Target: SnoaL-like domain-containing protein from Chlamydomonadales, sequence: MESARKLAEDWVAAWNARDLDAVMSHYSPEVVFESPRVAAAFHATGGQVGSPDGVLRGLGALRQYFAQGISALPGLRLELQQVLEGPPGGWYGVQYTRETGAMVLETLRLAAAAGQAAAGEVAAAGQAEGDESGGSRSGGAGVQGRQLIVEARVFYEQVC
Binder: the starting minibinder, sequence: MDRDRDRAARAAFLDEVLFLVAIAGVAAGGLDSREARRAARERVERELSELFERFLRQQPDWTDEERREFVREVLSRLEIRDNRAKLR

Computed backbone of the complex, before any changes:
């Protein structure tokens, strides 16, 4: 819970700074992002923004969408309200308000960074884990506990 | 009418309308023909009209005056040049 709240605080701060690189640093290369606004943008722009099913996959598509949103919304501002613990499997809810007064919930699934998993040291975790871990028990050295968003869904107050 | 539930629904709707107008404007900025820009404007107008219809249908307790006042408020905040939306 405490690490998820830290992530949410940093994520909101990144959006409010309009720092796209900092925003994107929270996402996994394998991210699946879903929002009704992605689908709505697709239809309103004739396919130039978003996707028809409201789903964006991978950092490239997500970064482009976020860049377009930052460019389009100079008043964009988020105020974090709370972080909710979700079901097992790394699920959390991040609830915030927008500058428009809209209440937004993003459900996020957090998982260890792909680079940690791809190090090949996972099978030898007892050998390589001790590098920098203050927690010393998992994760992979020095990058233990680095959590990335692998799934995200956005919900707005009103009819679905 | 200004209940907490109504306020939240109005805010979410305004946020969506502002987003769609803004993102469509950015997308249209990349178009270089008059015909393409006209088609983009018509598409946005159609999508906004459908959005307004759906939202207002979900507010059965509103009077016709309340509906008109809300539409005017949203349009004034958007500075939409073409006010030929079906709500007029």
């Amino acid at each position: 819970m405490e690490s998820a709240r830290k992530l949410a605080e940093d994520w909101v701060a990144a959006w409010n700074a309009r720092d796209l690189d900092a925003v994107m640093s929270h996402y996994s290369p394998e991210v699946v992002f879903e929002s009704p606004r992605v689908a709505a943008a697709f239809h309103a722009t004739g396919g130039q923004v978003g996707s028809p099913d409201g789903v964006l996959r991978g950092l490239g598509a997500l970064r482009q969408y976020f860049a377009q949103g930052i460019s389009a919304l100079p008043g964009l501002r988020l105020e974090l309200q709370q972080v909710l613990e979700g079901p097992p499997g790394g699920w959390y809810g991040v609830q915030y308000t927008r500058e428009t007064g809209a209440m937004v919930l993003e459900t996020l699934r957090l998982a260890a960074a792909a680079g940690q998993a791809a190090a090949g040291e996972v099978a030898a975790a007892g050998q390589a884990e001790g590098d920098e871990s203050g927690g010393s028990r998992s994760g992979g050295a020095g990058v233990q506990g680095r959590q990335l968003i692998v799934e995200a869904r956005v919900f707005y107050e009103q009819v679905c | 009418m200004d209940r907490d539930r109504d306020r939240a629904a109005r805010a979410a709707f305004l946020d969506e309308v502002l987003f769609l107008v803004a993102i469509a404007g950015v997308a249209a900025g990349g178009l270089d023909s008059r015909e393409a820009r006209r088609a983009a404007r018509e598409r946005v107008e159609r999508e906004l009209s459908e959005l307004f219809e759906r939202f207002l249908r979900q507010q059965p307790d509103w009077t016709d005056e309340e509906r008109r006042e809300f539409v005017r408020e949203v349009l004034s905040r958007l500075e939409i040049r073409d006010n030929r939306a079906k709500l007029r």

Every structure and every outcome below is computed, from modelled complexes judged at the binding interface, and none is measured.

## Round 1: Glu16 to Ala, Val26 to Asn

The variant with Glu16 to Ala and Val26 to Asn is predicted to be strongly affinity-lowering. The starting design remains the current lead. Both residues sit on the binder's helix 1, where Glu16 lies against the target's Arg37 and Val26 against the target's Ala72. With both swaps in place, the model no longer settles on a dependable placement, so the new contacts can't be read. A likely reason is that alanine removes a negative charge beside an arginine while asparagine puts a polar group against an alanine, but the round can't separate the two.

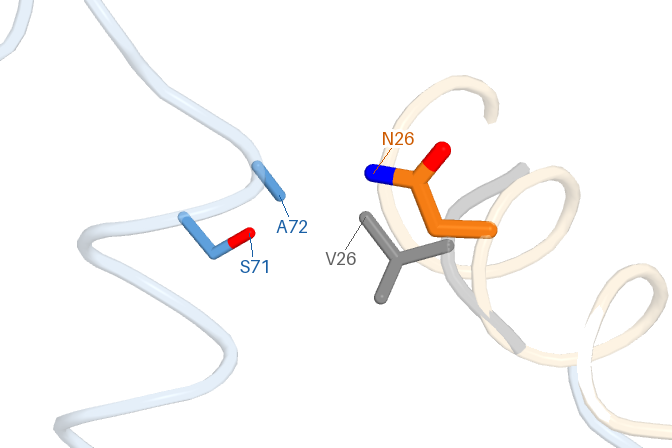
Val26 to Asn, with the old side chain in gray, the new one in orange and the target's Ser71 and Ala72 in blue; the variant is laid onto the earlier design's pose. Each close-up shows one of several predicted models, with close polar atoms joined by dashes; a bond that most other predictions lack is treated as absent in the text.

## Round 2: Ala8 to Ser, Phe19 to Leu

The variant with Ala8 to Ser and Phe19 to Leu should bind the target far less tightly than the current lead, according to the prediction. Neither swap is kept. Ala8, near the start of helix 1, only grazes the target's Glu157. Phe19, further along the same helix, rests on the target's Arg37, Ala41 and Tyr65. Again the modelled complex has no reliable placement. Leucine is smaller than phenylalanine and has no aromatic ring, which may leave this three-residue patch poorly filled, though the serine is not cleared of blame.

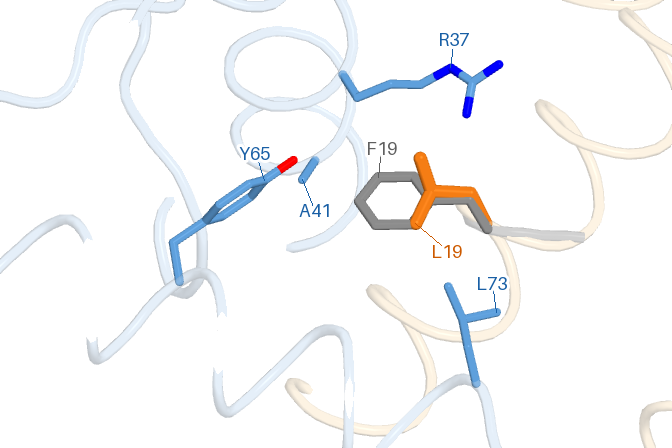
Phe19 to Leu beside the target's Arg37, Ala41, Tyr65 and Leu73, with the variant laid onto the earlier design's pose.

## Round 3: Ala8 to Lys, Glu16 to His

If Ala8 to Lys and Glu16 to His are applied to the binder, predicted binding goes down sharply. The current lead is unchanged. This time the contacts are readable. Lys8 gains a salt bridge with the target's Glu157, where alanine had almost nothing. His16, however, only skims the target's Arg37 and Ala40, where Glu16 had rested firmly on Arg37. On helix 2, Glu47 loses the target's Ala44 and Gln58 loses the target's Val159. The new salt bridge evidently doesn't make up for the rest, and losing the negative charge beside Arg37 is a plausible part of the cost.

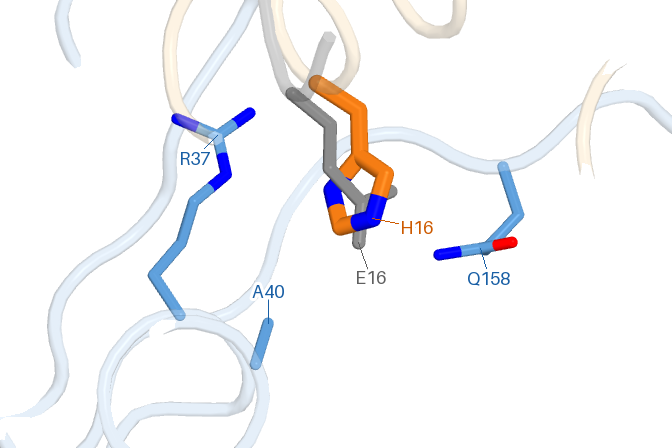
Glu16 to His beside the target's Arg37, Ala40 and Gln158.

## Round 4: Ala22 to Gly, Glu47 to Tyr

The form of the binder with Ala22 to Gly and Glu47 to Tyr is predicted to grip the target more tightly. Both swaps are carried forward, and this becomes the current lead. On helix 1, Gly22 gives up most of the contact Ala22 had with the target's Ala72. Nearby, Phe19 gains the target's Leu73, Ile23 gains Ala72 and Val26 gains Gln68. On helix 2, Tyr47 touches the same target residues as Glu47 did, His43 and Ala44, while Gln58 loses Val159. The smaller glycine may let helix 1 sit closer, and tyrosine offers an aromatic surface in place of a charge; the round doesn't say which matters more.

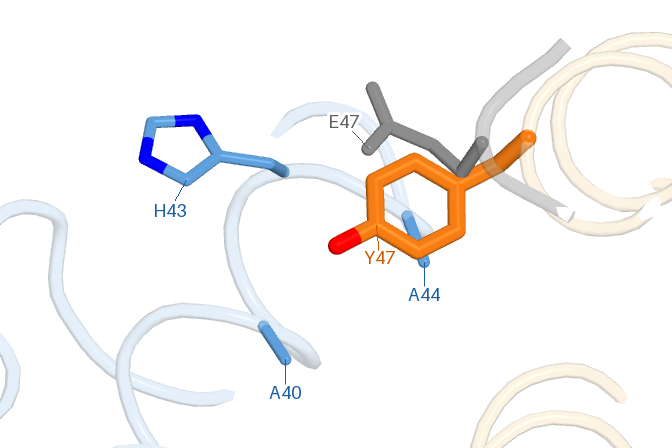
Glu47 to Tyr beside the target's Ala40, His43 and Ala44.

## Round 5: Ala27 to Ile, Tyr47 to Trp, Arg88 to Glu

The variant with Ala27 to Ile, Tyr47 to Trp and Arg88 to Glu is predicted to be strongly affinity-lowering. None of the three is kept. In the current lead, Ala27 on helix 1 sits against the target's Thr45 and Gln48, Tyr47 covers His43 and Ala44, and Arg88 at the tail just brushes Ser71. The variant is modelled in a different placement altogether: Ile27 meets the target's Leu105 and Phe155, Trp47 meets Trp91, Thr107 and Arg153, and Glu88 meets nothing steady. The added bulk of isoleucine and tryptophan may no longer fit the original site, but three swaps together leave the cause open.

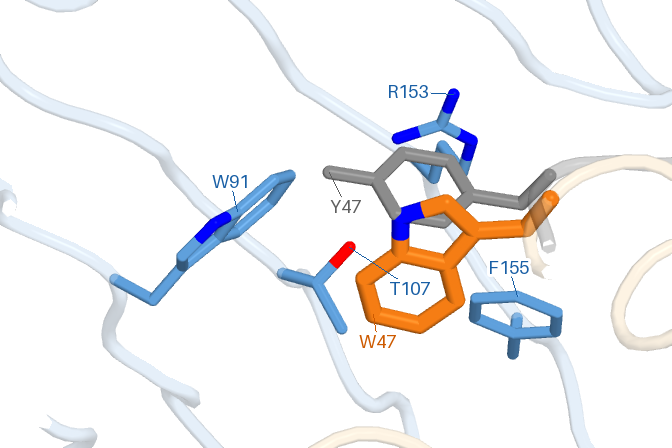
Tyr47 to Trp near the target's Trp91, Thr107, Arg153 and Phe155, with the old binder laid onto the new pose.

## Round 6: Phe13 to Leu, Gly22 to Ala, Ile23 to Leu

The variant with Phe13 to Leu, Gly22 to Ala and Ile23 to Leu should, by the prediction, bind the target far less tightly than the current lead, which stays in place. All three positions are on helix 1. Position 13 has no steady target contact before or after. Ala22 regains the target's Ala72, and Leu23 keeps all four of Ile23's neighbors: Ala41, Val49, Gln68 and Ala72. Elsewhere, Val26 loses Gln68 and Ser71 and Arg43 loses Ala44, while Ala8, Val44 and Tyr47 each pick up a contact. This mixed picture doesn't explain so large a drop.

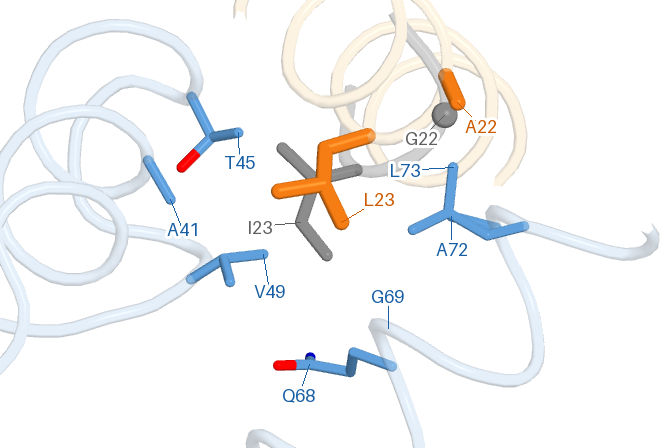
Ile23 to Leu and Gly22 to Ala among the target's Ala41, Thr45, Val49, Gln68, Gly69, Ala72 and Leu73.

## Round 7: Ala12 to Ile, Gly22 to Leu, Gln58 to Tyr

If Ala12 to Ile, Gly22 to Leu and Gln58 to Tyr are applied to the binder, predicted binding goes down by a large margin. The swaps are dropped. Locally, contacts grow. Ile12 on helix 1 presses on the target's Ala102, Tyr156, Glu157 and Val159, which Ala12 had at most grazed. Leu22 reaches the target's Ala72, and Tyr58 on helix 2 keeps Cys160. Yet Phe19 loses Leu73, Ile23 loses Ala41 and Val26 loses Gln68. One reading is that the extra bulk on helix 1 disturbs its better-placed neighbors, so more contact at a swapped residue isn't a gain in itself.

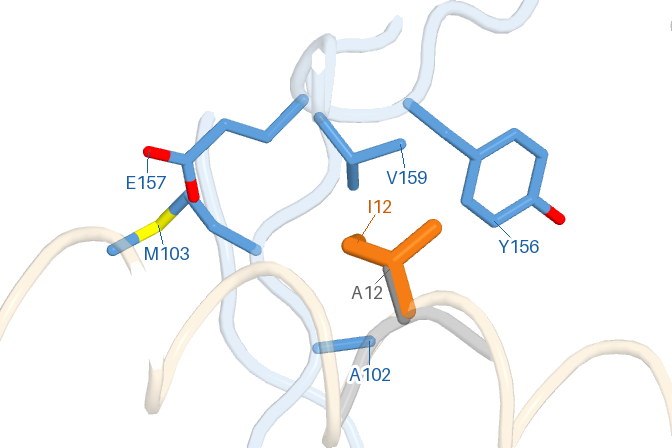
Ala12 to Ile against the target's Ala102, Met103, Tyr156, Glu157 and Val159.

## Round 8: Glu16 to Trp, Phe55 to Leu

The form of the binder with Glu16 to Trp and Phe55 to Leu is predicted to grip the target far less tightly. The current lead carries on as before. Glu16 lies on the target's Arg37, and Phe55, on helix 2, lies on the target's Val159. The model gives no trustworthy placement for the variant, so its contacts are unknown. Tryptophan is large and uncharged, so it loses the charge match with Arg37 as alanine and histidine did, which may contribute. The loss of an aromatic ring at position 55 may matter too.

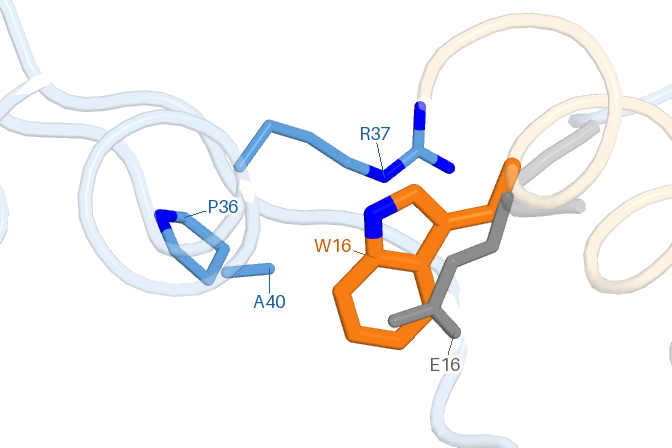
Glu16 to Trp near the target's Pro36, Arg37 and Ala40, with the variant laid onto the earlier design's pose.

## Round 9: Leu18 to Glu, Arg88 to Lys

The variant with Leu18 to Glu and Arg88 to Lys is predicted to be affinity-preserving. With no gain to show, it doesn't replace the current lead. Leu18 on helix 1 only brushes the target's Leu73, Thr100 and Ala72, and Glu18 ends up close to the target's Glu99, a like charge. Lys88 loses the slight touch Arg88 had on Ser71. Arg81, on helix 3, also loses a hydrogen bond to the backbone of the target's Ala72. The losses look unfavorable but appear to cost little, perhaps because both swapped side chains sit at the margin of the interface.

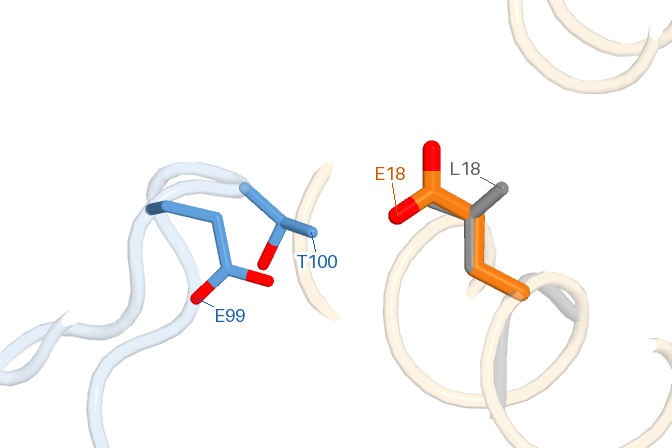
Leu18 to Glu near the target's Glu99 and Thr100.

## Round 10: Ala11 to Ser, Val26 to Ile

The variant with Ala11 to Ser and Val26 to Ile should bind the target as well as the current lead does, on the model's reckoning. The lead is kept. On helix 1, Ser11 still rests on the target's Gly101 and adds a hydrogen bond to the backbone of Thr100. Ile26 touches the same three target residues as Val26: Gln68, Ser71 and Ala72. Ile23 loses its contact with Ala41. Valine and isoleucine are both greasy and similar in shape, which probably explains why position 26 accepts the exchange.

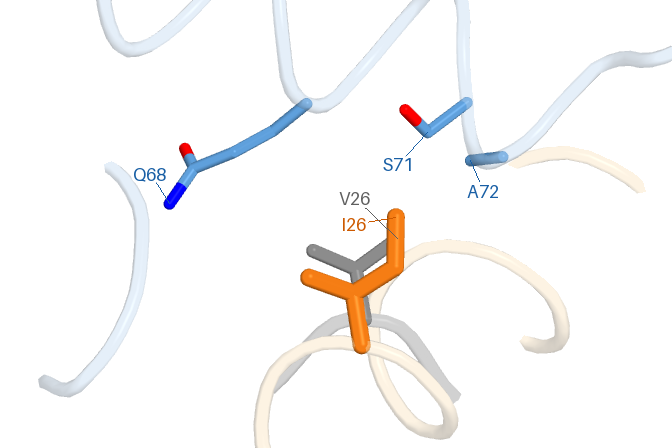
Val26 to Ile against the target's Gln68, Ser71 and Ala72.

## Round 11: Arg43 to His, Arg81 to Glu

If Arg43 to His and Arg81 to Glu are applied to the binder, predicted binding goes up. Both swaps are carried forward into a new current lead. On helix 2, Arg43 had spread over the target's Ala44, Thr45 and Gly46. His43 keeps only Ala44 but forms a hydrogen bond to the backbone of the target's own His43. On helix 3, Arg81 gives up its hydrogen bond to the backbone of Ala72, and Glu81 merely grazes Pro74 and Gly75. The new hydrogen bond may help at position 43, but the pair arrives together and can't be split.

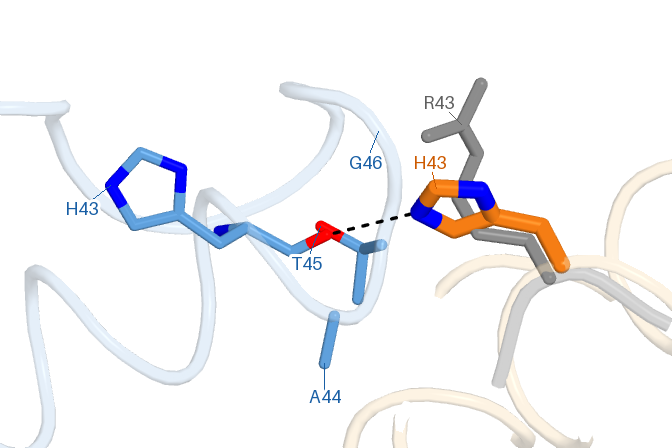
Arg43 to His beside the target's His43, Ala44, Thr45 and Gly46.

## Round 12: Ala8 to Val, Glu16 to Leu

The form of the binder with Ala8 to Val and Glu16 to Leu is predicted to grip the target far less tightly. Neither swap survives. In the current lead, Ala8 rests on the target's Glu157 and Glu16 on Arg37. The model can't place the variant dependably, so what replaces those contacts is unknown. Leucine is close to glutamate in size but has no charge, which fits the idea that the negative charge is what suits Arg37. Valine likewise offers nothing to pair with Glu157.

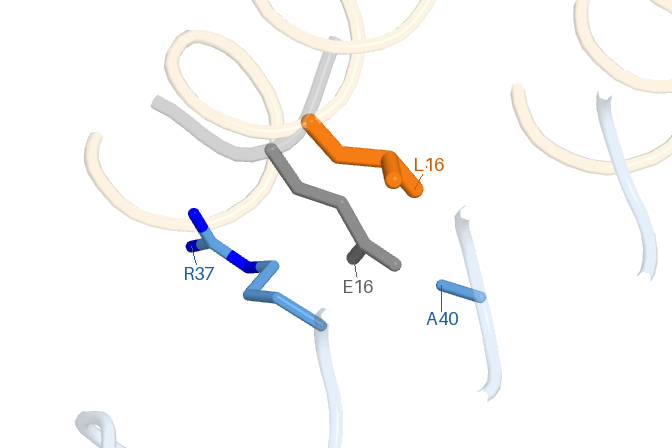
Glu16 to Leu near the target's Arg37 and Ala40, with the variant laid onto the earlier design's pose.

## Round 13: Ala8 to Arg, Ala11 to Ile

The variant with Ala8 to Arg and Ala11 to Ile is predicted to be affinity-preserving. The current lead holds its place. Arg8 keeps its position on the target's Glu157 and adds a salt bridge to it. Ile11 stays on Gly101 and extends to Ala102. In exchange, Leu14 loses Thr100, Asp15 loses its packing on Arg98 and Arg84 loses Pro74. Gains and losses may simply offset each other.

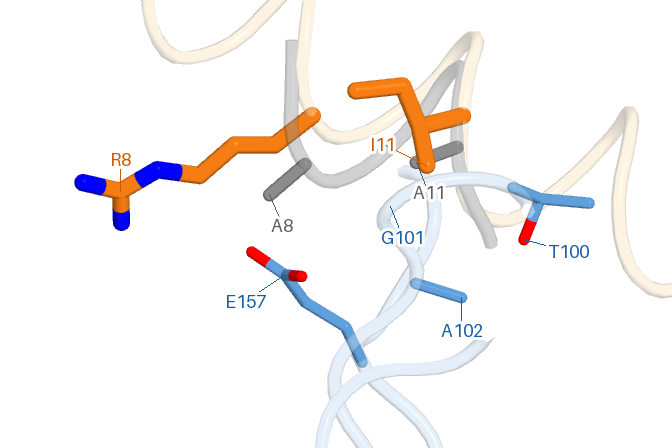
Ala11 to Ile and Ala8 to Arg near the target's Thr100, Gly101, Ala102 and Glu157.

## Round 14: Ala8 to Arg, Glu81 to Gln, Ala85 to Arg

The variant with Ala8 to Arg, Glu81 to Gln and Ala85 to Arg should bind the target more tightly than the current lead, the model predicts. All three swaps are carried forward, giving a new lead. Arg8 again forms its salt bridge with the target's Glu157. On helix 3, Gln81 settles on Pro74, which Glu81 had only grazed, and Arg85 covers Ala72 and Pro74, where Ala85 barely reached. Arg84 gains a hydrogen bond to the backbone of Pro74, and Phe19 loses Leu73. The longer arginine at position 85 probably accounts for its wider reach, though credit for the gain is shared.

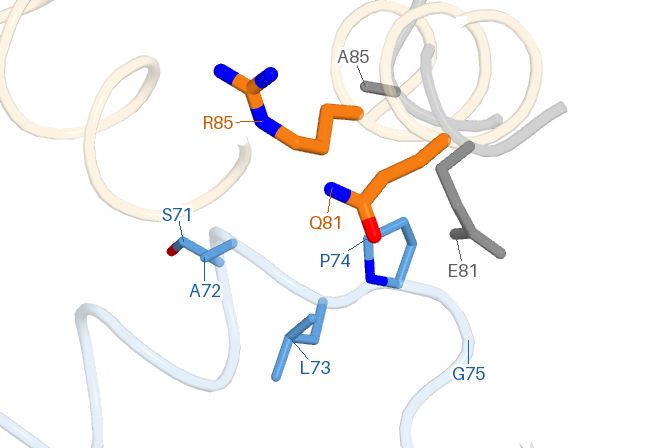
Glu81 to Gln and Ala85 to Arg around the target's Ser71, Ala72, Leu73, Pro74 and Gly75.

## Round 15: Ala11 to Ile, Arg84 to Glu

If Ala11 to Ile and Arg84 to Glu are applied to the binder, predicted binding stays flat. The current lead stands. Ile11 once more adds Ala102 to its contact with the target's Gly101, and once more Leu14 loses Thr100 and Asp15 loses its packing on Arg98. On helix 3, Glu84 still rests on Pro74 but no longer hydrogen-bonds to its backbone. The extra bulk at position 11 seems to be paid for by its neighbors.

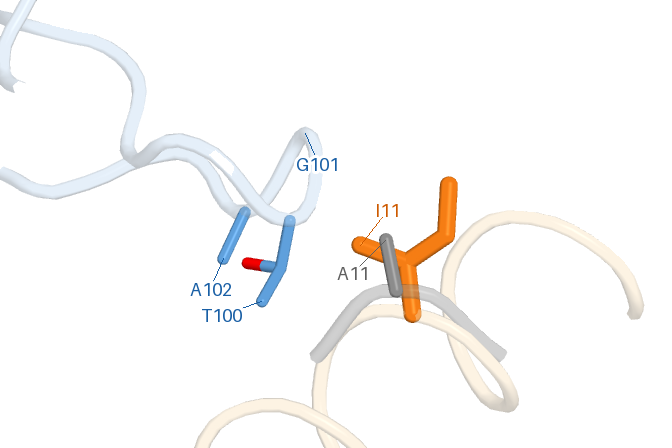
Ala11 to Ile against the target's Thr100, Gly101 and Ala102.

## Round 16: Asp15 to Lys, Phe19 to Tyr

The form of the binder with Asp15 to Lys and Phe19 to Tyr is predicted to grip the target far less tightly. Both swaps are set aside. Asp15 is the most connected residue on helix 1: it forms salt bridges with the target's Arg37 and Arg98, hydrogen-bonds to Thr100 and touches Ala102, despite sitting near the like charge of Glu99. Phe19 rests on Arg37, Ala41 and Tyr65. No dependable placement emerges for the variant. Lysine would set a positive charge beside two arginines, a likely source of repulsion, while tyrosine's added polar group can't be judged separately.

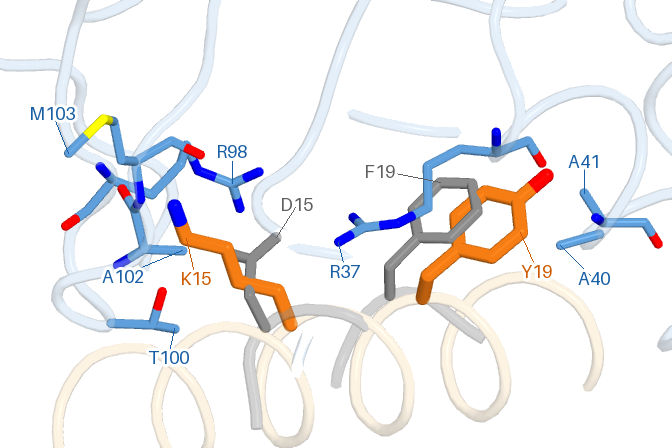
Phe19 to Tyr and Asp15 to Lys near the target's Arg37, Ala40, Ala41, Arg98, Thr100, Ala102 and Met103, with the variant laid onto the earlier design's pose.

## Round 17: Leu18 to Tyr, Gln58 to Tyr

The variant with Leu18 to Tyr and Gln58 to Tyr is predicted to be strongly affinity-lowering. The current lead is untouched. Tyr18 grazes the target's Leu73 and Thr100 just as Leu18 did. On helix 2, Tyr58 moves from Cys160 to Val159. The whole binder shifts, and Ala9 loses Val159, Leu14 loses Thr100 and Gln81 loses Pro74. Two larger aromatic side chains may force that shift, but which one is responsible stays unclear.

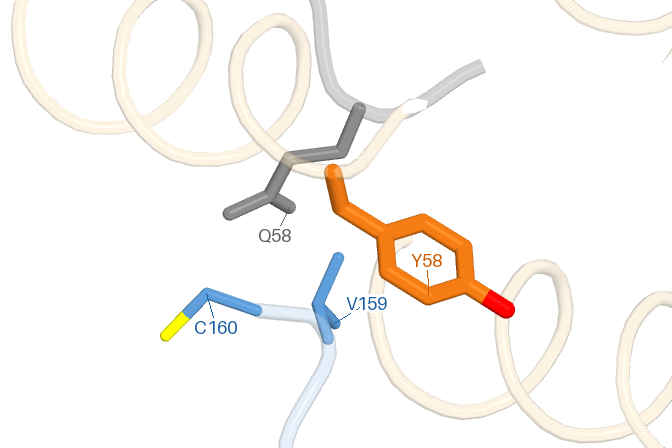
Gln58 to Tyr beside the target's Val159 and Cys160.

## Round 18: Ser49 to Gly, Asp61 to Glu, Arg88 to Gln

The variant with Ser49 to Gly, Asp61 to Glu and Arg88 to Gln should bind the target about as well as the current lead, by the same kind of prediction. It isn't carried forward. Positions 49 and 61 have no steady target contact before or after. At the tail, Arg88 sits near the like charge of the target's Arg18, and Gln88 instead hydrogen-bonds to the backbone of Ser71. That looks like an improvement on paper, but the prediction registers none.

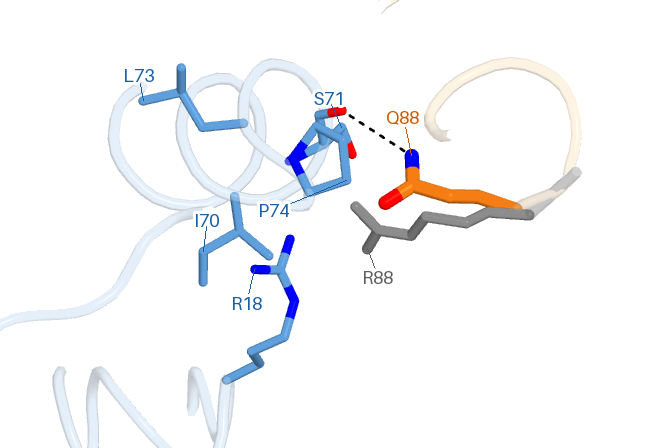
Arg88 to Gln near the target's Arg18, Ile70, Ser71, Leu73 and Pro74.

## The final design

The lead set in Round 14 is the overall best, and it is predicted to bind far better than the starting design. It carries Ala8 to Arg, Ala22 to Gly, Arg43 to His, Glu47 to Tyr, Arg81 to Gln and Ala85 to Arg.

Final binder sequence: MDRDRDRRARAAFLDEVLFLVGIAGVAAGGLDSREARRAAREHVERYLSELFERFLRQQPDWTDEERREFVREVLSRLEIQDNRRKLR

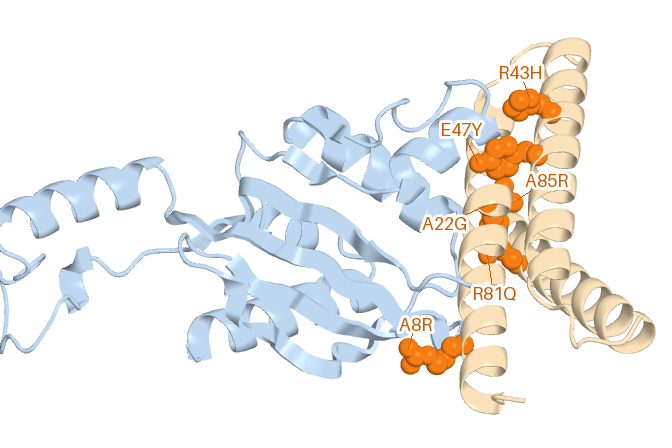
The whole final complex, with the target in pale blue, the binder in pale orange and the side chains that differ from the start as orange spheres.

## What this target wants from a binder

The predictions favor a helix 1 that carries most of the interface. Its charges should oppose the target's: negative at positions 15 and 16, facing Arg37 and Arg98, and positive at position 8, facing Glu157. Every replacement of Glu16 coincides with a large predicted loss, though always alongside another swap. Phenylalanine looks best kept at position 19, and a greasy side chain such as valine or isoleucine at 26. Glycine is favored at 22, since both larger replacements appear in much weaker variants.

On helix 2, histidine at 43 and tyrosine at 47 suit the patch around the target's His43 and Ala44, and Gln58 is safer than tyrosine. On helix 3, glutamine at 81 and arginine at 85 reach the target's Pro74. Positions 11 and 88 tolerate several changes without clear benefit.

What to avoid is lost or reversed charge near Arg37, and added bulk at 12, 22 or 27 on helix 1. Because every round combines swaps, each of these lessons is a lead to test one swap at a time.